Mutating a minibinder against iron-sulfur cluster assembly protein 2

The target is iron-sulfur cluster assembly protein 2.

Target sequence: MMMLRQTSRKAYLGLQASPLGLGRRLYHENVIDHFENPRNVGSFNRNDPNVGTGLVGAPACGDLMSLQIKVDDSGQIIDTRFKTFGCGSAIASSSVASEWIKGKTLDEVMTIKNAEIAKHLRLPPVKLHCSMLAEDAIKSAVRDYKEKQAKTNAAAAEETVKA

Starting binder: DREERRELTDAFLDEYQTGGIPPPDEDEGDEDYMLRNMRRVRRNNPELFRRFARFFERQFRRMSPERREAYRQLHRMLRRVLQ

Co-folded model of the target and the binder:
Amino acid sequence: MMMLRQTSRKAYLGLQASPLGLGRRLYHENVIDHFENPRNVGSFNRNDPNVGTGLVGAPACGDLMSLQIKVDDSGQIIDTRFKTFGCGSAIASSSVASEWIKGKTLDEVMTIKNAEIAKHLRLPPVKLHCSMLAEDAIKSAVRDYKEKQAKTNAAAAEETVKA
Amino acid sequence: DREERRELTDAFLDEYQTGGIPPPDEDEGDEDYMLRNMRRVRRNNPELFRRFARFFERQFRRMSPERREAYRQLHRMLRRVLQ
């Protein structure tokens, strides 16, 4: 039996005051599942014109999240990858985001809200920024893809003119 | 510079995730968990860690106040592990 009750009580007060204070025992089972069995871990070649990369960081806890989308000719996300340095909530949020956006169009994924991710993971208030970071990563990946497509189309038009 | 940032960040994240992401211990707080994993990257690839941390330090010093606040905790952890 752990007989450090005074220390444990102070740890609870610290967790309520600090987003970096949460430990594994306070995570919902869905967080633990996605943390221990993360979906879509890895990366694509970032230079692939069909891949959009969203790289974002969270100020409160030092999380660093990279989310990649691979988009087909019809404008649908056919595959995803993520790499996240962070706490369990950040890893779980990335994993959920990567799974939920597969098969959706770019317009559809822009409607995904952090609140939906946070609800699924039952994130406590001090961890809501992790779901916000995942939403930001989705938006950043879509923006990167669209910028790449605009550059590819401009380069192709320029090449045609020169020929 | 943008390409160097992407390259170093990708390599750092790849090294961090090599072999899977270990779970936190039952009584390990989030900060200790993240520091332990950052130290693991340093042990496994010290040259990559130094390059990433030094590059990040240079970028952090050039950031606007708003961006520095966004990366404050990552900066603090990198400095602590470099010591």

All structures and outcomes here are model predictions, untested by experiment.

Problem 1. The starting binder is the first baseline. Its Tyr16 rests against target Thr84 and Phe85, and its loop residue Pro24 against target Phe35. What does Y16E+P24Q do?

Solution. Predicted affinity is lower, so the baseline stays. No reliable binding pose emerges. Polar replacements probably suit these two phenylalanines poorly.

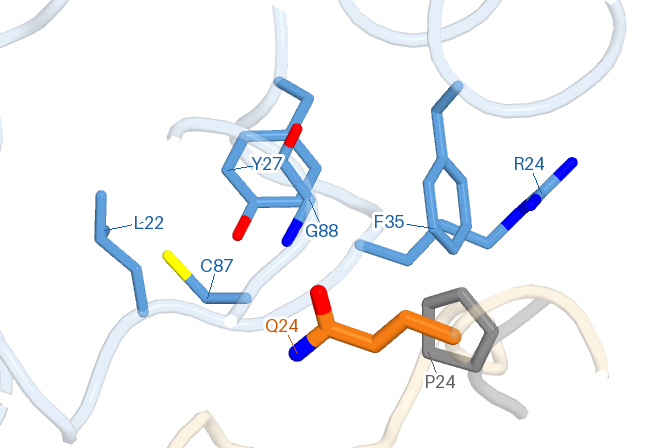
P24Q on the baseline pose near target Tyr27 and Phe35, with the old side chain gray, the new orange and target residues blue. The close-ups each come from a single predicted structure, whose polar contacts are dashed; the text goes by what most predictions agree on, which may be fewer bonds.

Problem 2. Binder Tyr16 and Gln17 cover target Lys83 to Phe85, while binder Glu26 and Gly29 graze the target's Leu20 to Arg25 stretch. How does Y16M+Q17E+E26A+G29Y fare?

Solution. It scores far below the baseline and cannot be placed confidently. Losing the aromatic ring or the flexible loop glycine may contribute.

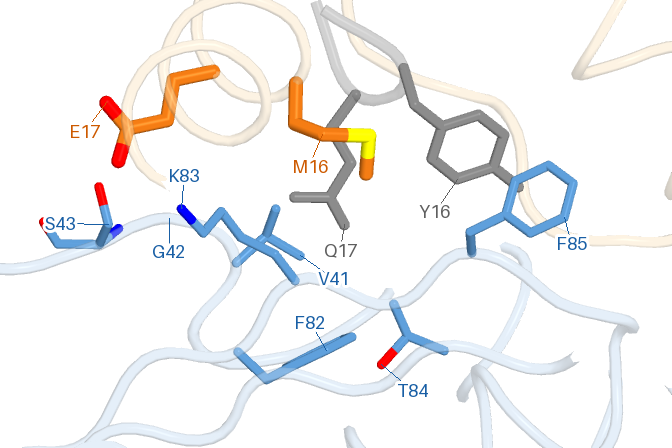
Y16M+Q17E on the baseline pose beside target Lys83, Thr84 and Phe85.

Problem 3. Binder Asp30 bonds with target Tyr27 and Lys127 and, like Glu31, with target Leu20's backbone. Binder Ala70 skims target Pro59, and Leu74 meets target Gly62. What follows from D30G+E31R+A70Q+L74A?

Solution. This is a much poorer predicted binder, with no dependable pose. Glycine cannot supply Asp30's salt bridge, one plausible cause.

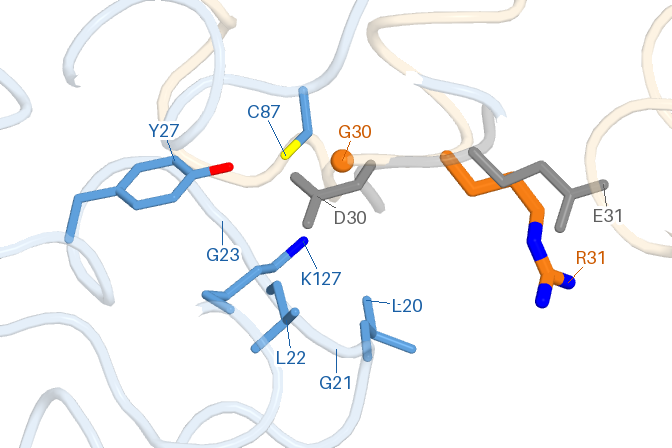
D30G+E31R near target Leu20, Tyr27 and Lys127.

Problem 4. Binder Asp10 forms salt bridges with target Arg46 and Lys83, and Gln73 brushes target Leu20 and Ala60. How does D10A+Q73V compare?

Solution. Predicted affinity is much lower. The pose is uncertain, but removing an acid from two basic partners is a likely cost.

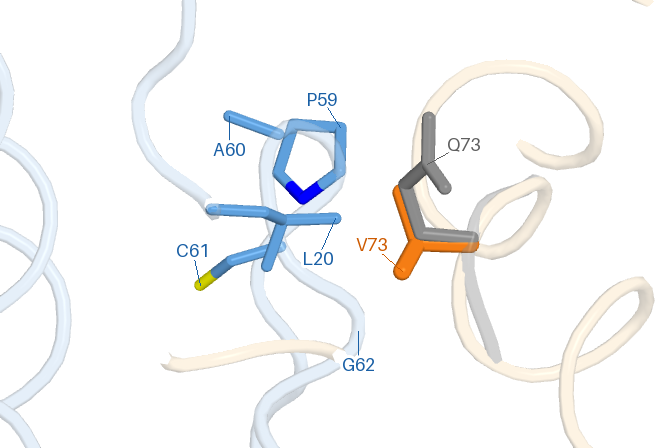
Q73V on the baseline pose near target Leu20 and Ala60.

Problem 5. Binder Leu13 nestles among target Leu64, Lys83, Thr84 and Phe85, and Pro23 meets target Phe35. Binder Glu28 and Tyr33 make only glancing contacts. What does L13P+P23K+E28K+Y33F do?

Solution. It scores far below the baseline, without a credible pose. Proline may both distort helix 1 and remove leucine's hydrophobic packing.

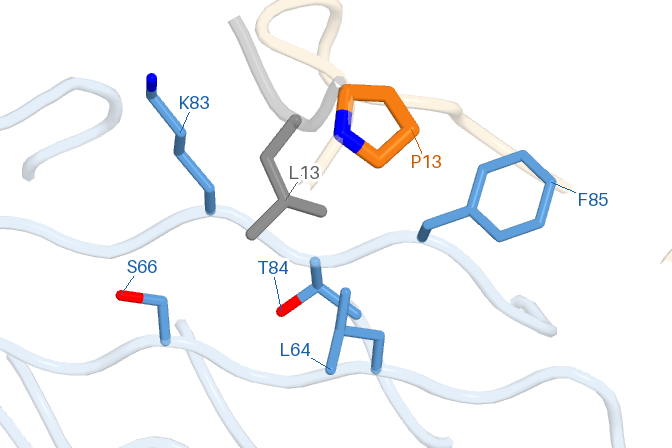
L13P beside target Leu64, Lys83 and Phe85.

Problem 6. Binder Tyr16 and Gln17 lie along target Lys83 to Phe85, Leu74 meets target Gly62, and binder Glu69 has no steady partner. What about Y16K+Q17V+E69L+L74K?

Solution. The variant is a poorer predicted binder, and its placement is unresolved. Charged lysines may fit badly where uncharged side chains pack.

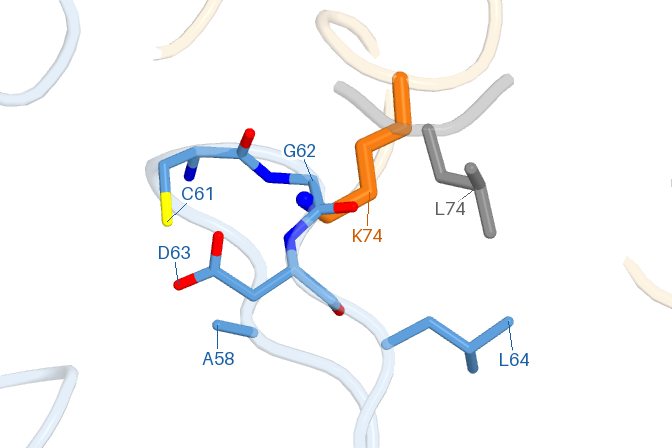
L74K on the baseline pose near target Gly62 and Leu64.

Problem 7. Binder Tyr16 and Gln17 contact that same strand, Pro24 meets target Phe35, and Ala70 grazes target Pro59. How does Y16H+Q17M+P24L+A70G fare?

Solution. Predicted affinity is much higher, and this becomes the baseline. His16 hydrogen-bonds to target Thr84's backbone while still touching Phe85. Met17 adds target Val41, Leu24 adds target Tyr27, and Gly70 makes only light contact. Binder Ile21 also gains target Phe35 and Pro38. The new bond and broader hydrophobic coverage probably help, though no mutation is tested alone.

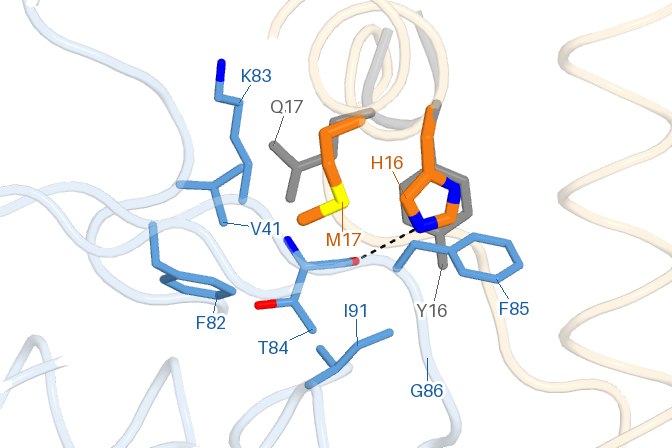
Y16H+Q17M with target Val41, Lys83, Thr84 and Phe85.

Problem 8. Binder Glu3 now pairs with target Arg46, and Leu24 lies against target Tyr27 and Phe35. Binder Glu26 and Gln73 scarcely reach the target. What does E3D+L24Y+E26A+Q73L do?

Solution. It scores below the baseline. The shorter Asp3 loses the salt bridge, and Tyr24 keeps only target Phe35. Either loss could matter.

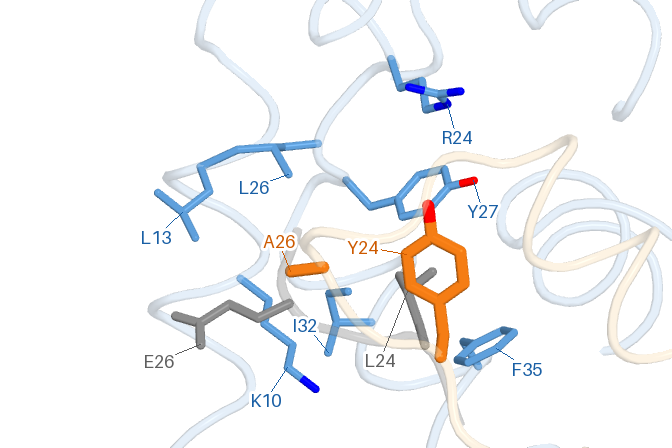
L24Y+E26A near target Arg24, Tyr27 and Phe35.

Problem 9. Binder Glu3 pairs with target Arg46, Phe12 touches target Leu64 and Phe85, and Gly70 skims target Ala58 to Ala60. Binder Glu7 lacks a steady partner. How does E3W+E7D+F12W+G70L compare?

Solution. Predicted affinity is lower. Trp3 and Leu70 make no lasting contact, and Trp12 loses target Leu64. These losses apparently outweigh packing gained elsewhere.

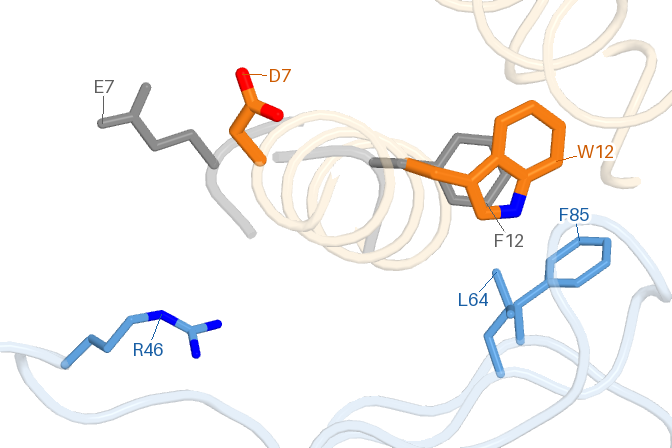
E7D+F12W with target Arg46, Leu64 and Phe85.

Problem 10. Binder Arg6 sits near the like-charged target Arg46, and Thr9 touches target Leu55. What follows from R6P+T9I?

Solution. Predicted affinity is essentially unchanged, and the baseline stays. Pro6 grazes target Arg46, and Ile9 keeps target Leu55. Relieving the repulsion may matter little, or proline's cost to the helix may offset it.

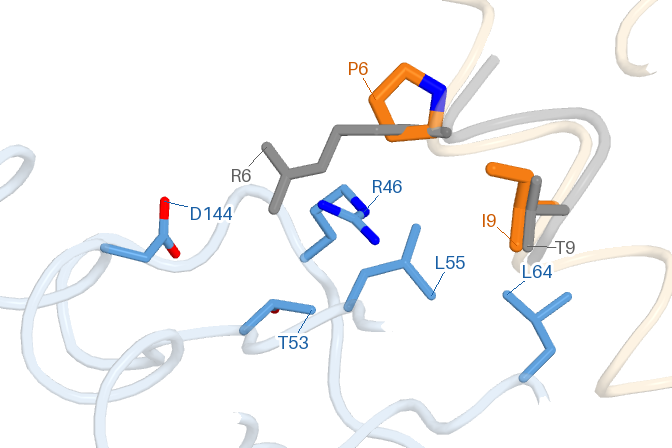
R6P+T9I near target Arg46 and Leu55.

Problem 11. Binder His16 bonds to target Thr84, and Met34 covers target Phe85 to Cys87. Binder Tyr71 brushes target Gly57 to Pro59, while binder Gly29 has no steady contact. What does H16Y+G29S+M34Q+Y71W do?

Solution. It is a poorer predicted binder. Gln34 bonds to target Cys61's backbone and Trp71 meets target Gly57 and Leu64, but Tyr16 lacks histidine's hydrogen bond and Gln34 loses target Cys87. The losses may dominate.

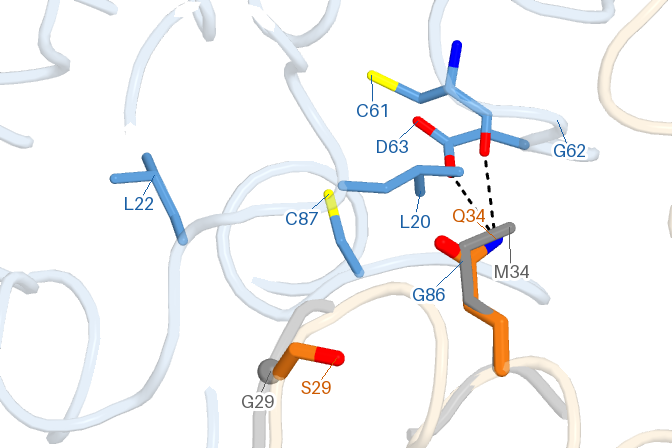
G29S+M34Q near target Leu20, Cys61 and Gly86.

Problem 12. Binder His16 bonds to target Thr84, and Met17 touches target Val41 and Lys83. Binder Asp10 and Gly70 make only light contacts. How does D10E+H16F+M17S+G70T fare?

Solution. This round scores below the baseline. Glu10 gains a salt bridge to target Arg46 and Thr70 meets target Pro59. However, Phe16 cannot form the hydrogen bond and the small Ser17 misses target Val41, which probably costs more.

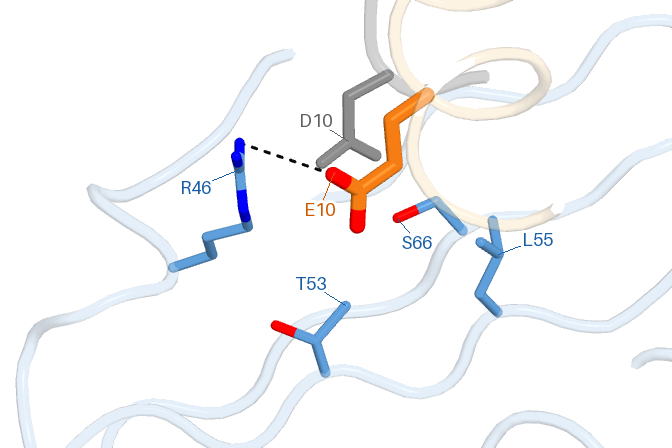
D10E near target Arg46 and Ser66.

Problem 13. Binder Leu13 sits against target Lys83 to Phe85, Glu3 pairs with target Arg46, and Gly20 grazes target Val41. Binder Glu31 has no steady partner. What about E3M+L13R+G20D+E31D?

Solution. Predicted affinity is far lower, and no trustworthy pose results. Putting a charge into leucine's packing site is a plausible cause.

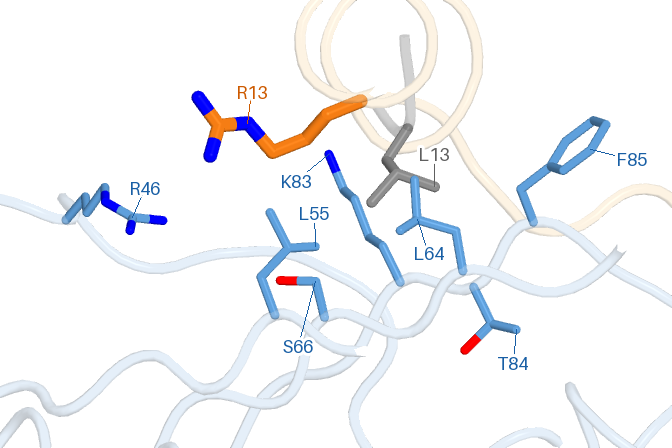
L13R among target Leu64, Lys83 and Phe85.

Problem 14. Binder Asp14 pairs with target Lys83, Leu24 touches target Tyr27 and Phe35, and Phe52 in helix 3 meets target Leu64. Binder Glu7 makes no lasting contact. What does E7M+D14E+L24F+F52A do?

Solution. It is a much poorer predicted binder. The pose changes: Glu14 loses its partner, Phe24 merely brushes target Ser18, and Ala52 meets target Pro59. Removing Phe52's bulk may undermine the original arrangement.

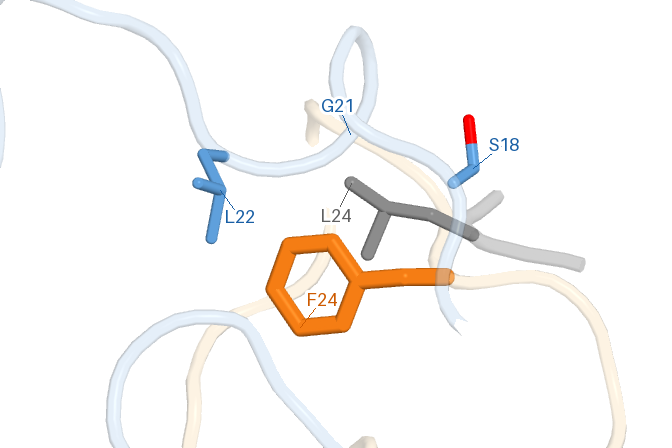
L24F near target Ser18 and Leu22, with the baseline binder laid onto the variant's pose.

Problem 15. Binder Leu13 lies on target Lys83 to Phe85, while binder Glu31 in helix 2 lacks steady contact. How does L13F+E31P compare?

Solution. It scores far below the baseline, with no reliable placement. Phenylalanine may be too bulky here, or proline may disturb helix 2.

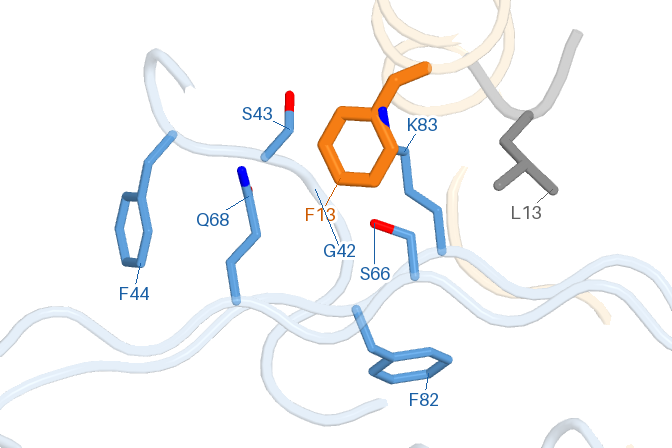
L13F on the baseline pose near target Ser66 and Lys83.

Problem 16. Binder Asp14 forms a salt bridge with target Lys83, and Tyr71 in helix 4 skims target Gly57 to Pro59. What follows from D14T+Y71W?

Solution. The variant is a better predicted binder and becomes the baseline. Thr14 hydrogen-bonds to target Lys83, which now pairs with binder Asp10. Trp71 rests on target Gly57 and Leu64. The larger ring probably adds useful packing while the lysine stays satisfied, though the two effects are not separated.

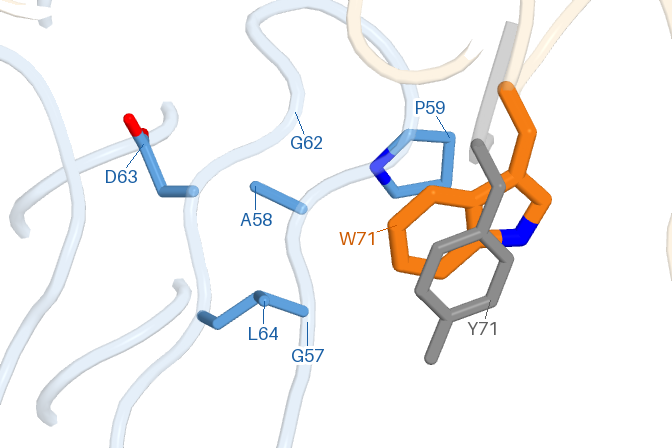
Y71W beside target Gly57 and Leu64.

Problem 17. Binder Thr14 bonds to target Lys83, and Ile21 touches target Phe35, Pro38, Val41 and Ile91. Binder Gly29 and Arg54 make little or no contact. How does T14D+I21P+G29S+R54E fare?

Solution. Predicted affinity is lower. Asp14 restores its salt bridge, but Pro21 loses target Phe35 and Val41, suggesting that this hydrophobic patch prefers isoleucine's reach.

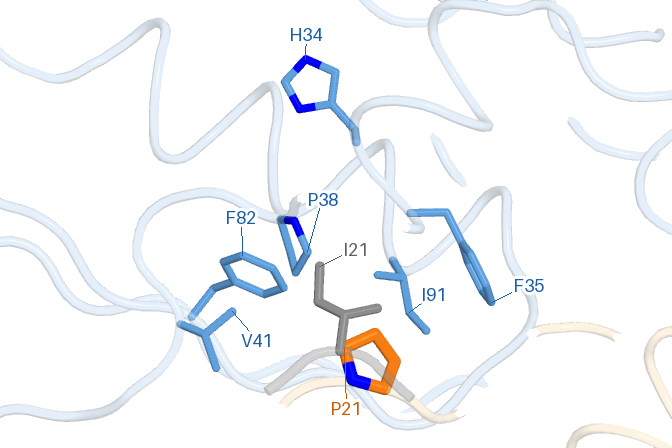
I21P near target Phe35, Pro38, Val41 and Ile91.

The best design carries D14T+Y16H+Q17M+P24L+A70G+Y71W, from rounds 7 and 16, and its predicted affinity is much higher than the starting binder's.

Final sequence: DREERRELTDAFLTEHMTGGIPPLDEDEGDEDYMLRNMRRVRRNNPELFRRFARFFERQFRRMSPERREGWRQLHRMLRRVLQ

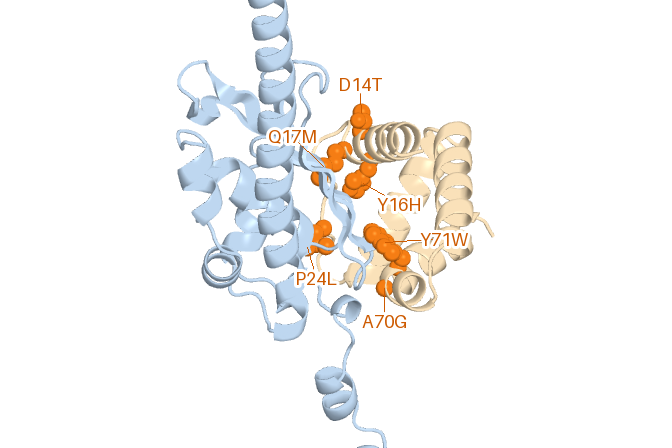
The final complex, with the target pale blue, the binder pale orange and side chains that differ from the start as orange spheres.

The predictions favor a binder whose first helix covers target Leu64 and Lys83 to Phe85, using hydrophobic Phe12, Leu13 and Met17 and a His16 that both packs and hydrogen-bonds. Target Lys83 suits an acid and a polar partner, here binder Asp10 and Thr14. In the binder's loop, aliphatic Ile21 and Leu24 cover the patch around target Phe35. Binder Asp30 supplies an acid for target Tyr27 and Lys127, Met34 lies along target Phe85 to Cys87, and Trp71 offers a broad ring to target Gly57 and Leu64.

The predictions disfavor proline, charge or an aromatic ring at binder position 13, replacing His16, and stripping the side chains from binder Asp10, Asp30 or Phe52. New contacts tend not to pay when established ones are lost. Because every round combines mutations, these preferences for individual positions remain inferences.